# Reading a minibinder interface on a nematode glutaredoxin

A tryptophan sits in a loop of our target, next to an aspartate, with helices and strands making up the rest of the site. The protein is mitochondrial glutaredoxin-related protein 5 from Bursaphelenchus xylophilus, and the binder is a 74-residue design with three helices.

Target sequence: MLRQLFSIAVSQGRRFATTPQLLGNLSPQLKSKIQGLVDQGDVVLFMKGSPEQPMCGFSKTAKMILEFHQIPFKSVDVLVDEDVRNGIKEYSDWPTIPQLYVKGQFVGGSDILLQMHKDGELTEMFQSHGIKSKFSDQDK

Starting binder: QPPLSPEQDEFNRRLRRLYFSFMRDPSPEAKAEFERQAAEILAQVEAQADPDFVASFAERAATFLRNIERALAQ

Structure prediction before any mutation:
């Protein structure tokens, strides 16, 4: 019974992604555009606003965590492109902004980042992908 | 979403660690291991957590699995 509930949830997730959204979730052109945005750097943050002017508290939290760890990142302001804003949620199956991608892989939103920051797990995660903090390099 | 209990945070941490283990060494075998271990955690979640957390945990596991499938398709 317990294994069946997990299997049902996993199947329902795939069913929603494949069956009821055949025409509606991502055109090939939008998927290709989002893939390009995800792949534009080692660390990419989809956020509301820019790092210089975050437009929501969750986006501000995510950028502040990355800056605290001094991780170089590219940003995508989803407020300037509604297709990207909606499409990135379908792309990751994650319903909220911000979203962090590392080496093209979805990592999480602000809640996951904040928890990993509090747990001290972010440095290890970045190091495991070969991503160096600006301060952890060879210099002094 | 309401603040999670320490036990709920630990379940989410275990799930995240499984997902990150896949990302470090992606393979069909690593996907199968994620599925197996996530199902074991879910059984413990169902035995000890409220229904709303059970649902949110299962949805998060499914989301990670979709991202695993996308990574392997690339």
């Amino acid at each position: 019974m317990l294994r069946q509930l997990f299997s049902i949830a996993v199947s329902q997730g795939r069913r929603f992604a494949t069956t009821p959204q055949l025409l509606g979730n991502l055109s090939p052109q939008l998927k290709s555009k989002i893939q390009g945005l995800v792949d534009q750097g080692d660390v990419v943050l989809f956020m509301k606003g820019s790092p210089e002017q975050p437009m929501c508290g969750f986006s501000k939290t995510a950028k502040m965590i990355l800056e605290f760890h001094q991780i170089p990142f590219k940003s995508v302001d989803v407020l300037v492109d509604e297709d990207v804003r909606n499409g990135i949620k379908e792309y990751s199956d994650w319903p909220t902004i911000p979203q962090l991608y590392v080496k093209g892989q979805f990592v999480g939103g602000s809640d996951i980042l904040l928890q990993m920051h509090k747990d001290g797990e972010l440095t290890e995660m970045f190091q495991s992908h070969g991503i160096k903090s600006k301060f952890s390099d060879q210099d002094k | 979403q309401p603040p999670l209990s320490p036990e709920q945070d630990e379940f989410n941490r275990r799930l995240r660690r499984l997902y990150f283990s896949f990302m470090r060494d992606p393979s069909p075998e690593a996907k199968a291991e994620f599925e197996r271990q996530a199902a074991e955690i879910l059984a413990q979640v169902e035995a000890q957590a409220d229904p709303d957390f059970v649902a949110s945990f299962a949805e998060r596991a499914a989301t990670f699995l979709r991202n695993i499938e996308r990574a392997l398709a690339q």

Every structure and every change in binding here comes from computation, and none from measurement.

At the start, binder helix 1 faces the target's Met116, Asp119 and Glu121, while helix 3 runs along the target stretch from Tyr91 toward that tryptophan, Trp94. Each mutant is built on the baseline, the best design so far, and compared with it. Edits always refer to the binder.

## 1. Y19T and R24A

Could Y19T with R24A give the binder a tighter hold on the target?

Prediction: No, a far looser hold.

In helix 1, Tyr19 hydrogen-bonds to the backbone of target Phe106, and Arg24 rests against target Ser128. Both replacements are much shorter and may not reach those partners. The mutant has no reliable modelled placement, so its contacts cannot be read. The starting design remains the baseline.

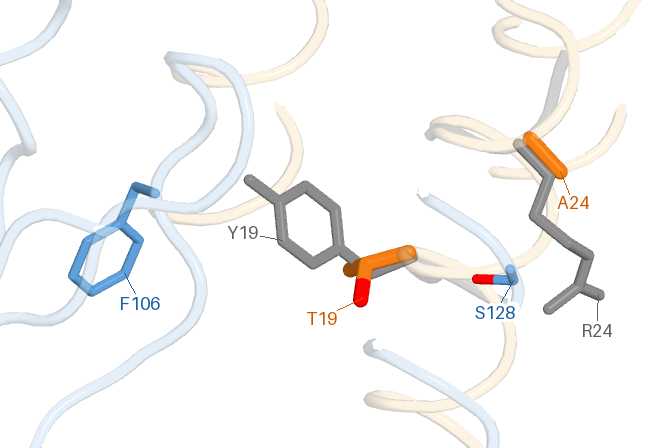
Y19T and R24A laid onto the baseline pose near target Phe106 and Ser128, with old side chains gray, new ones orange and target residues blue. Dashes in these pictures mark polar contacts in a single prediction; a bond that most other predictions lack is treated as absent in the text.

## 2. L65V and A71R

Is the L65V, A71R mutant going to bind the target worse?

Prediction: No, about equally.

Both edits lie in helix 3. Valine gives up the contact Leu65 makes with target Val10, while Arg71 reaches target Gln105, which alanine does not. Elsewhere, helix 1 gains contacts with target Gln105 and Gln115, and binder Arg60 leaves target Ile112. Gains and losses may cancel, and neither edit is kept.

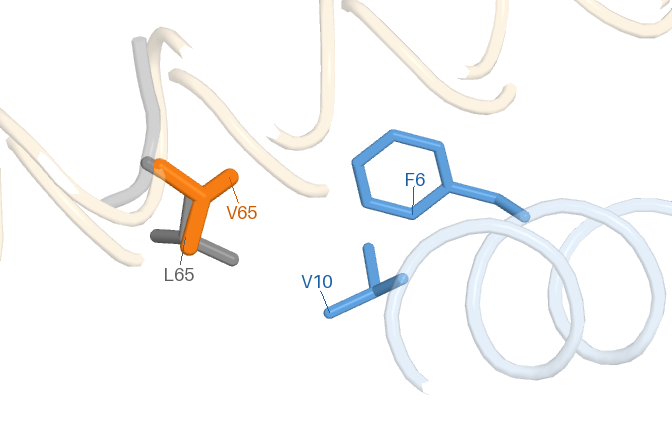
L65V beside target Phe6 and Val10.

## 3. A43M and R70F

How's binding affected by A43M and R70F?

Prediction: Very negatively.

Ala43 in helix 2 has no steady target partner. Arg70 in helix 3 lies against target Tyr91 and hydrogen-bonds to its backbone, a bond that a phenylalanine side chain cannot make. That is a plausible cost, but the complex is too uncertain to clear the methionine of blame. The baseline stands.

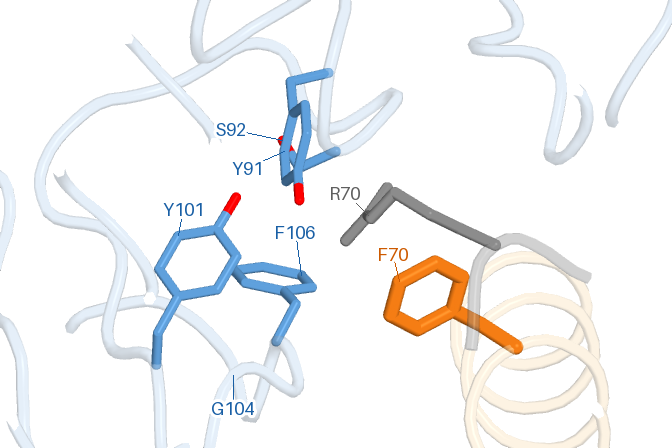
R70F with target Tyr91, Ser92 and Phe106.

## 4. E46L and R60L

Could E46L and R60L tighten the binder's grip?

Prediction: No, they loosen it greatly.

Leu46 gives helix 2 new contacts with target Leu5 and Ala9. In helix 3, Leu60 meets target Trp94, but Arg60's salt bridge to target Asp111 and contact with Ile112 are gone. The binder shifts: its Thr63 trades some contacts with target Asp93 for Phe106, and its Arg66 forms a salt bridge with Asp93. The added hydrophobic contacts apparently fail to pay for the rearrangement, and we keep the baseline.

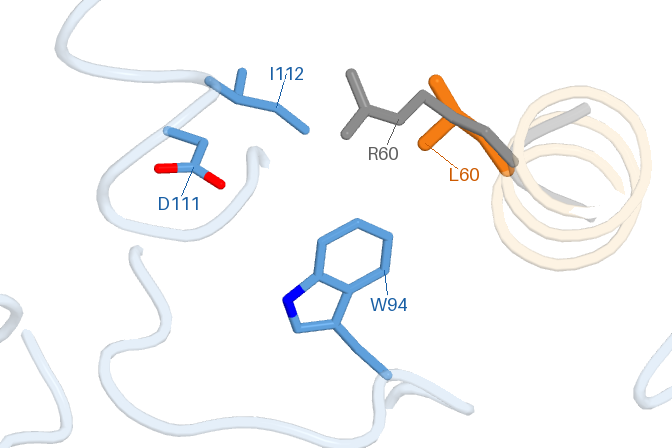
R60L among target Trp94, Asp111 and Ile112.

## 5. F20V and L65M

Will the mutant carrying F20V and L65M bind worse?

Prediction: Yes, far worse.

Phe20 in helix 1 covers a hydrophobic patch of target Val107, Met116 and Met125, and Leu65 touches target Val10. Valine is short, and its branching near the backbone suits helices poorly, so it may serve this patch badly. With no trustworthy pose and methionine arriving too, that remains an inference. Both edits are dropped.

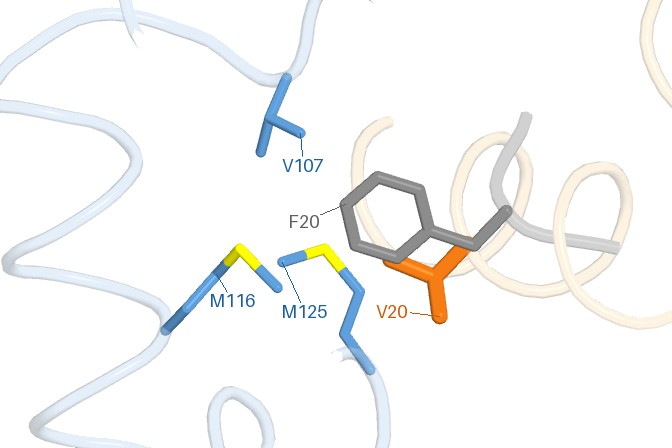
F20V facing target Val107, Met116 and Met125.

## 6. R24T and R70P

What do R24T and R70P do to binding?

Prediction: They harm it severely.

The edits remove the arginines that meet target Ser128 and Tyr91. Proline also lacks the backbone NH that a helix uses for hydrogen bonding, so it may distort the end of helix 3. No dependable pose emerges to separate these effects, and the baseline is unchanged.

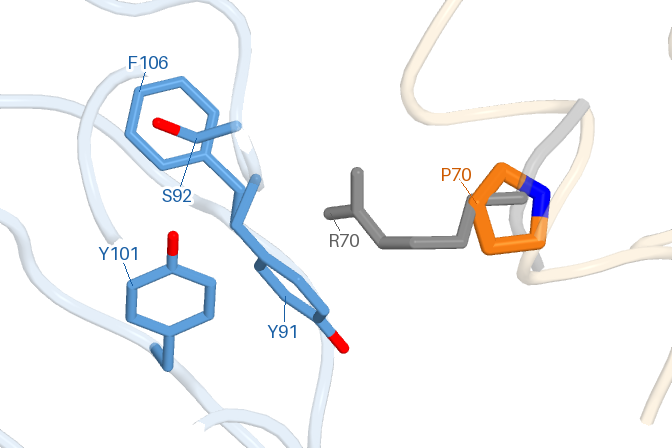
R70P laid onto the baseline pose near target Tyr91, Ser92 and Phe106.

## 7. A62G and R66H

Could A62G with R66H give the binder a tighter hold?

Prediction: Yes, a tighter hold.

In helix 3, Arg66 lies against target Asp93. His66 keeps that contact, adds Ser92 and hydrogen-bonds to the backbone of Tyr91. Gly62 just grazes Asp93, where Ala62 has no steady contact, and the pose shifts. Smaller side chains may let the helix settle against this stretch, though we cannot divide the credit. This mutant becomes the baseline.

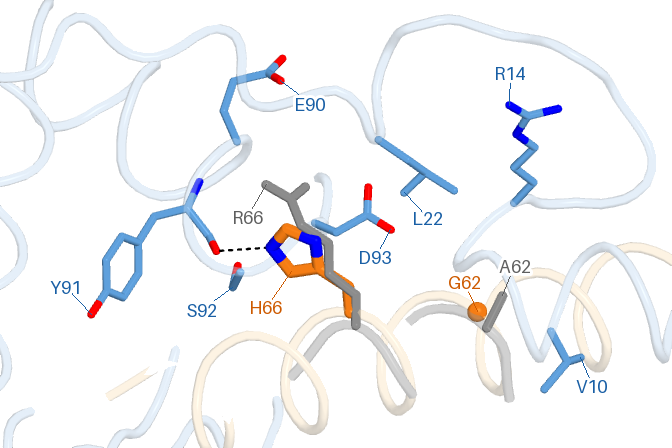
A62G and R66H near target Tyr91, Ser92 and Asp93.

## 8. R16H and E35T

Is the R16H, E35T mutant going to bind worse?

Prediction: Yes, much worse.

Arg16 in helix 1 leans on target Met116 and forms salt bridges with Asp119 and Glu121. Histidine, shorter and mostly neutral, touches target Ile112 instead. In helix 2, Thr35 lacks the contact Glu35 now makes with target Ser11. As the binder moves, its Phe20 also loses target Met125, and its Arg60 loses Ile112. The broken charge pairing is a likely contributor, and neither edit stays.

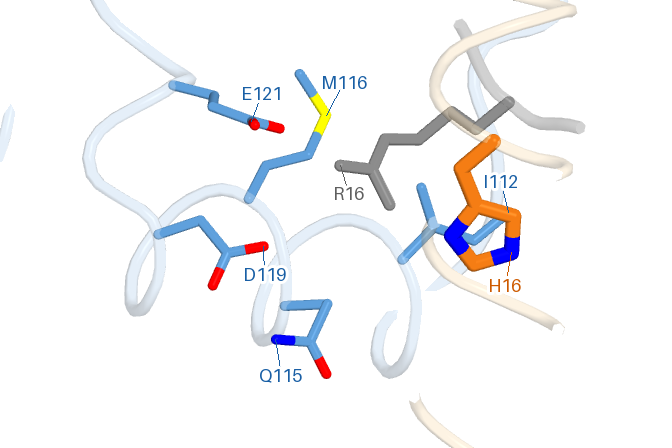
R16H with target Ile112, Met116, Asp119 and Glu121.

## 9. T63W and H66W

How's binding affected by T63W and H66W?

Prediction: Strongly for the worse.

Thr63 in helix 3 hydrogen-bonds to the backbone of target Asp93 and nestles against Asp93, Trp94 and Phe106. His66 sits about a turn away, beside the same stretch. Two bulky indole rings probably crowd this close approach, although the mutant yields no credible pose to show it. The baseline holds.

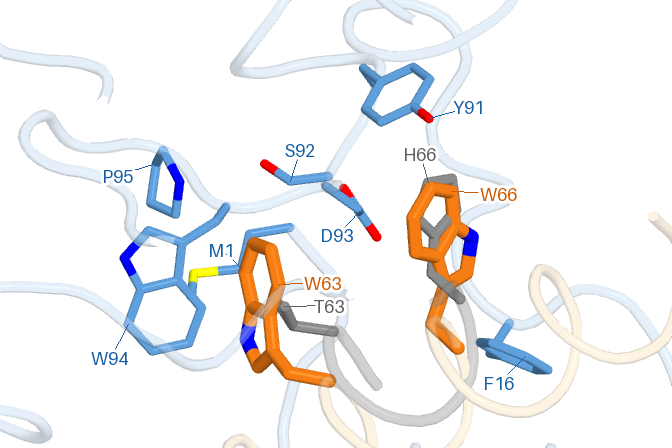
T63W and H66W by target Tyr91, Ser92, Asp93 and Trp94.

## 10. R60M and G62F

Could R60M and G62F secure the binder more firmly?

Prediction: No, the hold stays similar.

Met60 preserves Arg60's contacts with target Trp94 and Ile112 but gives up the salt bridge to Asp111. Phe62 reaches target Phe6 and Ala9, while binder Thr63 and Phe64 lose packing against target Asp93 and Ile112, respectively. The salt bridge thus looks dispensable, at least with Phe62 present. Neither edit is carried forward.

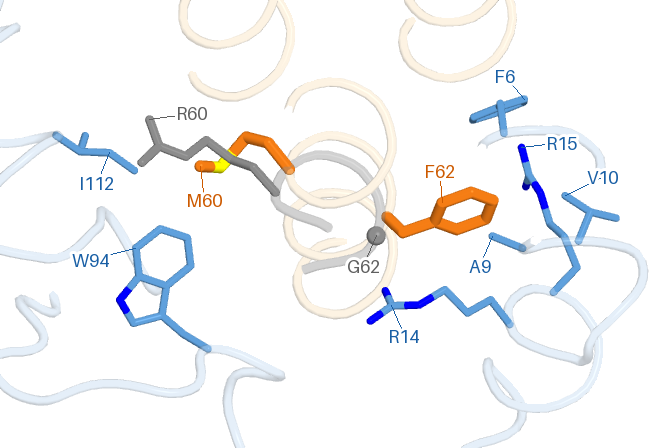
R60M and G62F with target Phe6, Ala9, Trp94 and Ile112.

## 11. R13M and E35L

Does the R13M, E35L mutant bind worse?

Prediction: Yes, by a wide margin.

Arg13 in helix 1 pairs with target Asp119, and Glu35 touches target Ser11. Both become hydrophobic, and methionine cannot supply a salt bridge. The mutant cannot be placed with confidence. Since mutant 8 also replaces Glu35, we cannot pin either setback on an arginine alone. We stay with the baseline.

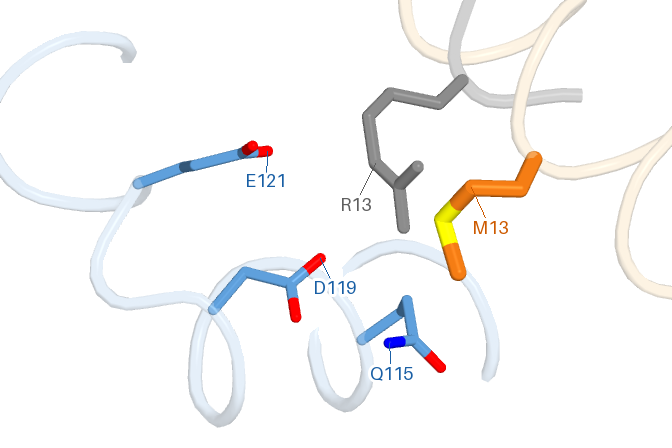
R13M near target Gln115, Asp119 and Glu121.

## 12. Y19K and F34W

How does binding respond to Y19K and F34W?

Prediction: Very badly.

Lysine puts a flexible, charged chain where Tyr19 offers a rigid ring and a hydroxyl to the backbone of target Phe106. Phe34 in helix 2 has no steady target contact, but enlarging it could disturb the binder's own fold. The placement is again unreliable, leaving both explanations open. The edits are set aside.

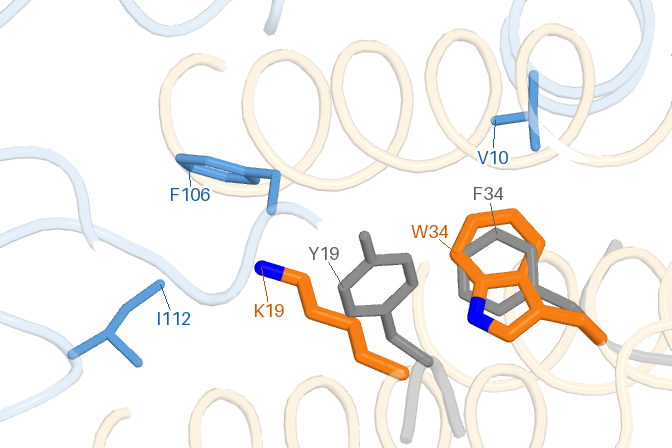
Y19K and F34W laid onto the baseline pose, with target Val10, Phe106 and Ile112.

## 13. R16M and A38Y

Could R16M with A38Y strengthen the hold?

Prediction: No, it becomes far weaker.

Methionine might mimic Arg16's contact with target Met116, but not its salt bridges to Asp119 and Glu121. Tyr38 adds bulk to helix 2 where alanine has no steady target partner. No convincing pose results. Both replacements of Arg16 point toward a need for its charge, though each comes with another edit. The baseline remains.

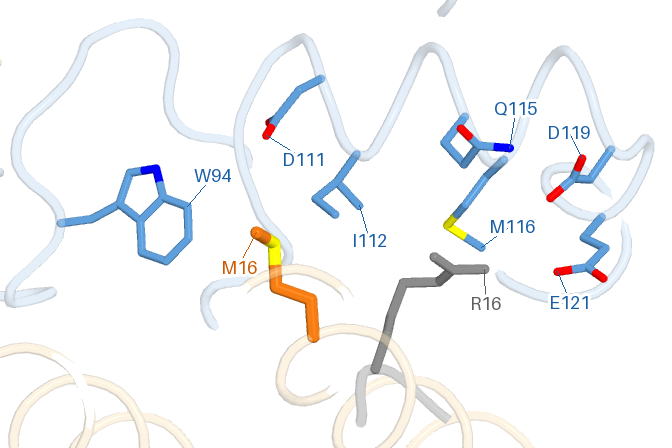
R16M beside target Met116, Asp119 and Glu121.

## 14. E59D and H66V

Is the E59D, H66V mutant going to bind worse?

Prediction: No, about equally.

Neither acid at position 59 of helix 3 steadily touches the target. Val66 keeps the contact with target Asp93 but loses Ser92 and the hydrogen bond to Tyr91, and the pose shifts. That bond is therefore a doubtful explanation for mutant 7's gain; compact size may matter more. The baseline keeps Glu59 and His66.

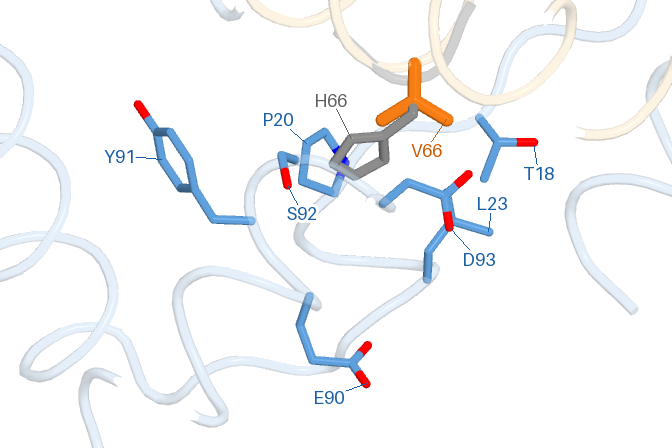
H66V near target Tyr91, Ser92 and Asp93.

## 15. L42E and A71T

How's binding affected by L42E and A71T?

Prediction: It isn't, really.

In the current baseline, neither Leu42 in helix 2 nor Ala71 in helix 3 has a steady target partner. Glu42 reaches target Arg3 and Phe6, Thr71 brushes target Gln105, and the binder shifts. These added contacts seem to be worth little overall, and the edits are not retained.

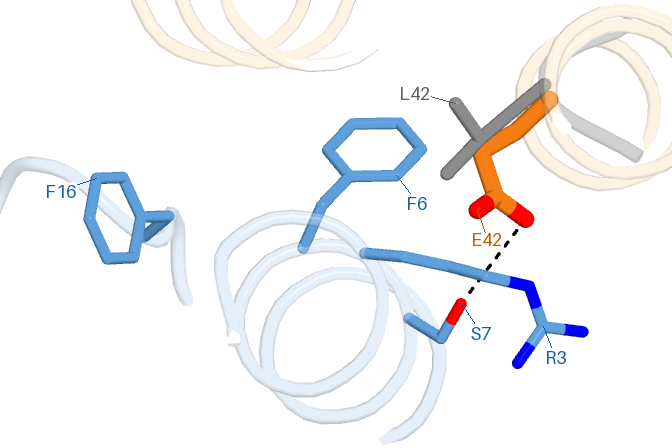
L42E with target Arg3 and Phe6.

## 16. F20L and T63S

Could F20L and T63S give the binder a tighter hold?

Prediction: Yes, a tighter hold.

Leu20 keeps Phe20's contact with target Met116 but lets go of Val107 and Met125. Ser63 retains Thr63's hydrogen bond to the backbone of target Asp93 and its contact with Trp94. It packs less against Asp93 and Phe106 but adds a hydrogen bond to the Asp93 side chain.

That bond may help, and leucine, longer and more helix-friendly than mutant 5's valine, may fill enough of the patch. Neither edit is tested alone, and both are kept.

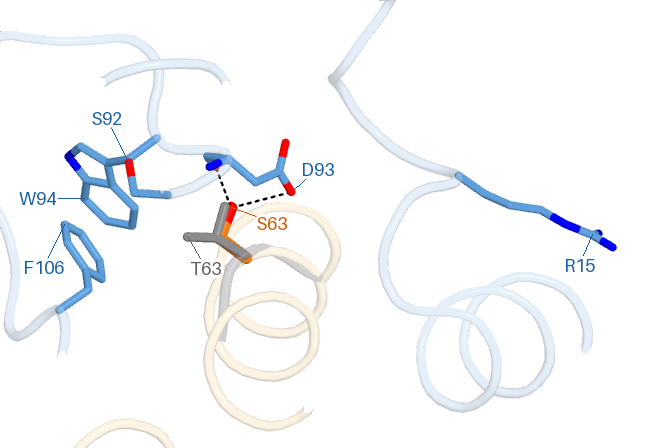
T63S with target Asp93, Trp94 and Phe106.

## What the target wants

The best design overall is mutant 16, which carries F20L, A62G, T63S and R66H. It is predicted to bind far better than the starting design, with a confidently modelled interface.

Final binder: QPPLSPEQDEFNRRLRRLYLSFMRDPSPEAKAEFERQAAEILAQVEAQADPDFVASFAERAGSFLHNIERALAQ

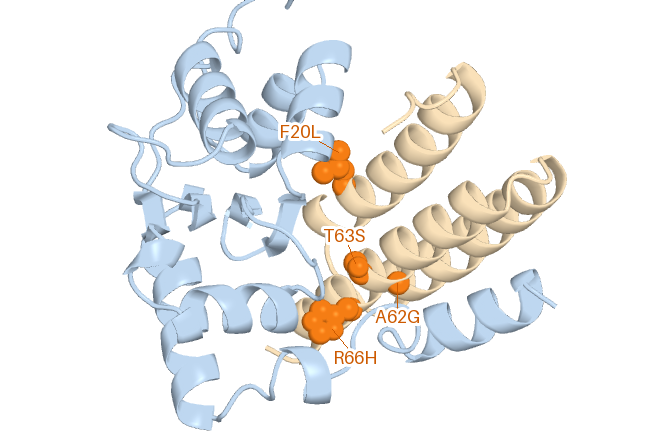
The final complex, with the target pale blue, the binder pale orange and the side chains that differ from the start as orange spheres.

Because the edits come in pairs, each preference is an inference. On binder helix 1, the predictions favor arginines at 13, 16 and 17 facing target Asp119 and Glu121. They also favor keeping Tyr19 at the backbone of target Phe106, leucine or phenylalanine at 20 against target Met116, and Arg24 by target Ser128.

On helix 3, they favor a small hydroxyl-bearing residue at 63 for target Asp93, a compact residue at 66, and Arg70 at target Tyr91. Position 60 seems to suit a long, unbranched chain that touches both Trp94 and Ile112 of the target. Binder Asn67, bonded to the backbone of target Ser92, and Phe64, against target Ile112, also belong to the interface but are untested.

The predictions argue against removing the positive charges that face the acidic patch, putting tryptophans at 63 and 66 together, or placing phenylalanine or proline at 70. They give little reason to chase extra contacts at the target's N-terminal helix, where reaching more residues brings no computed gain in these mutants.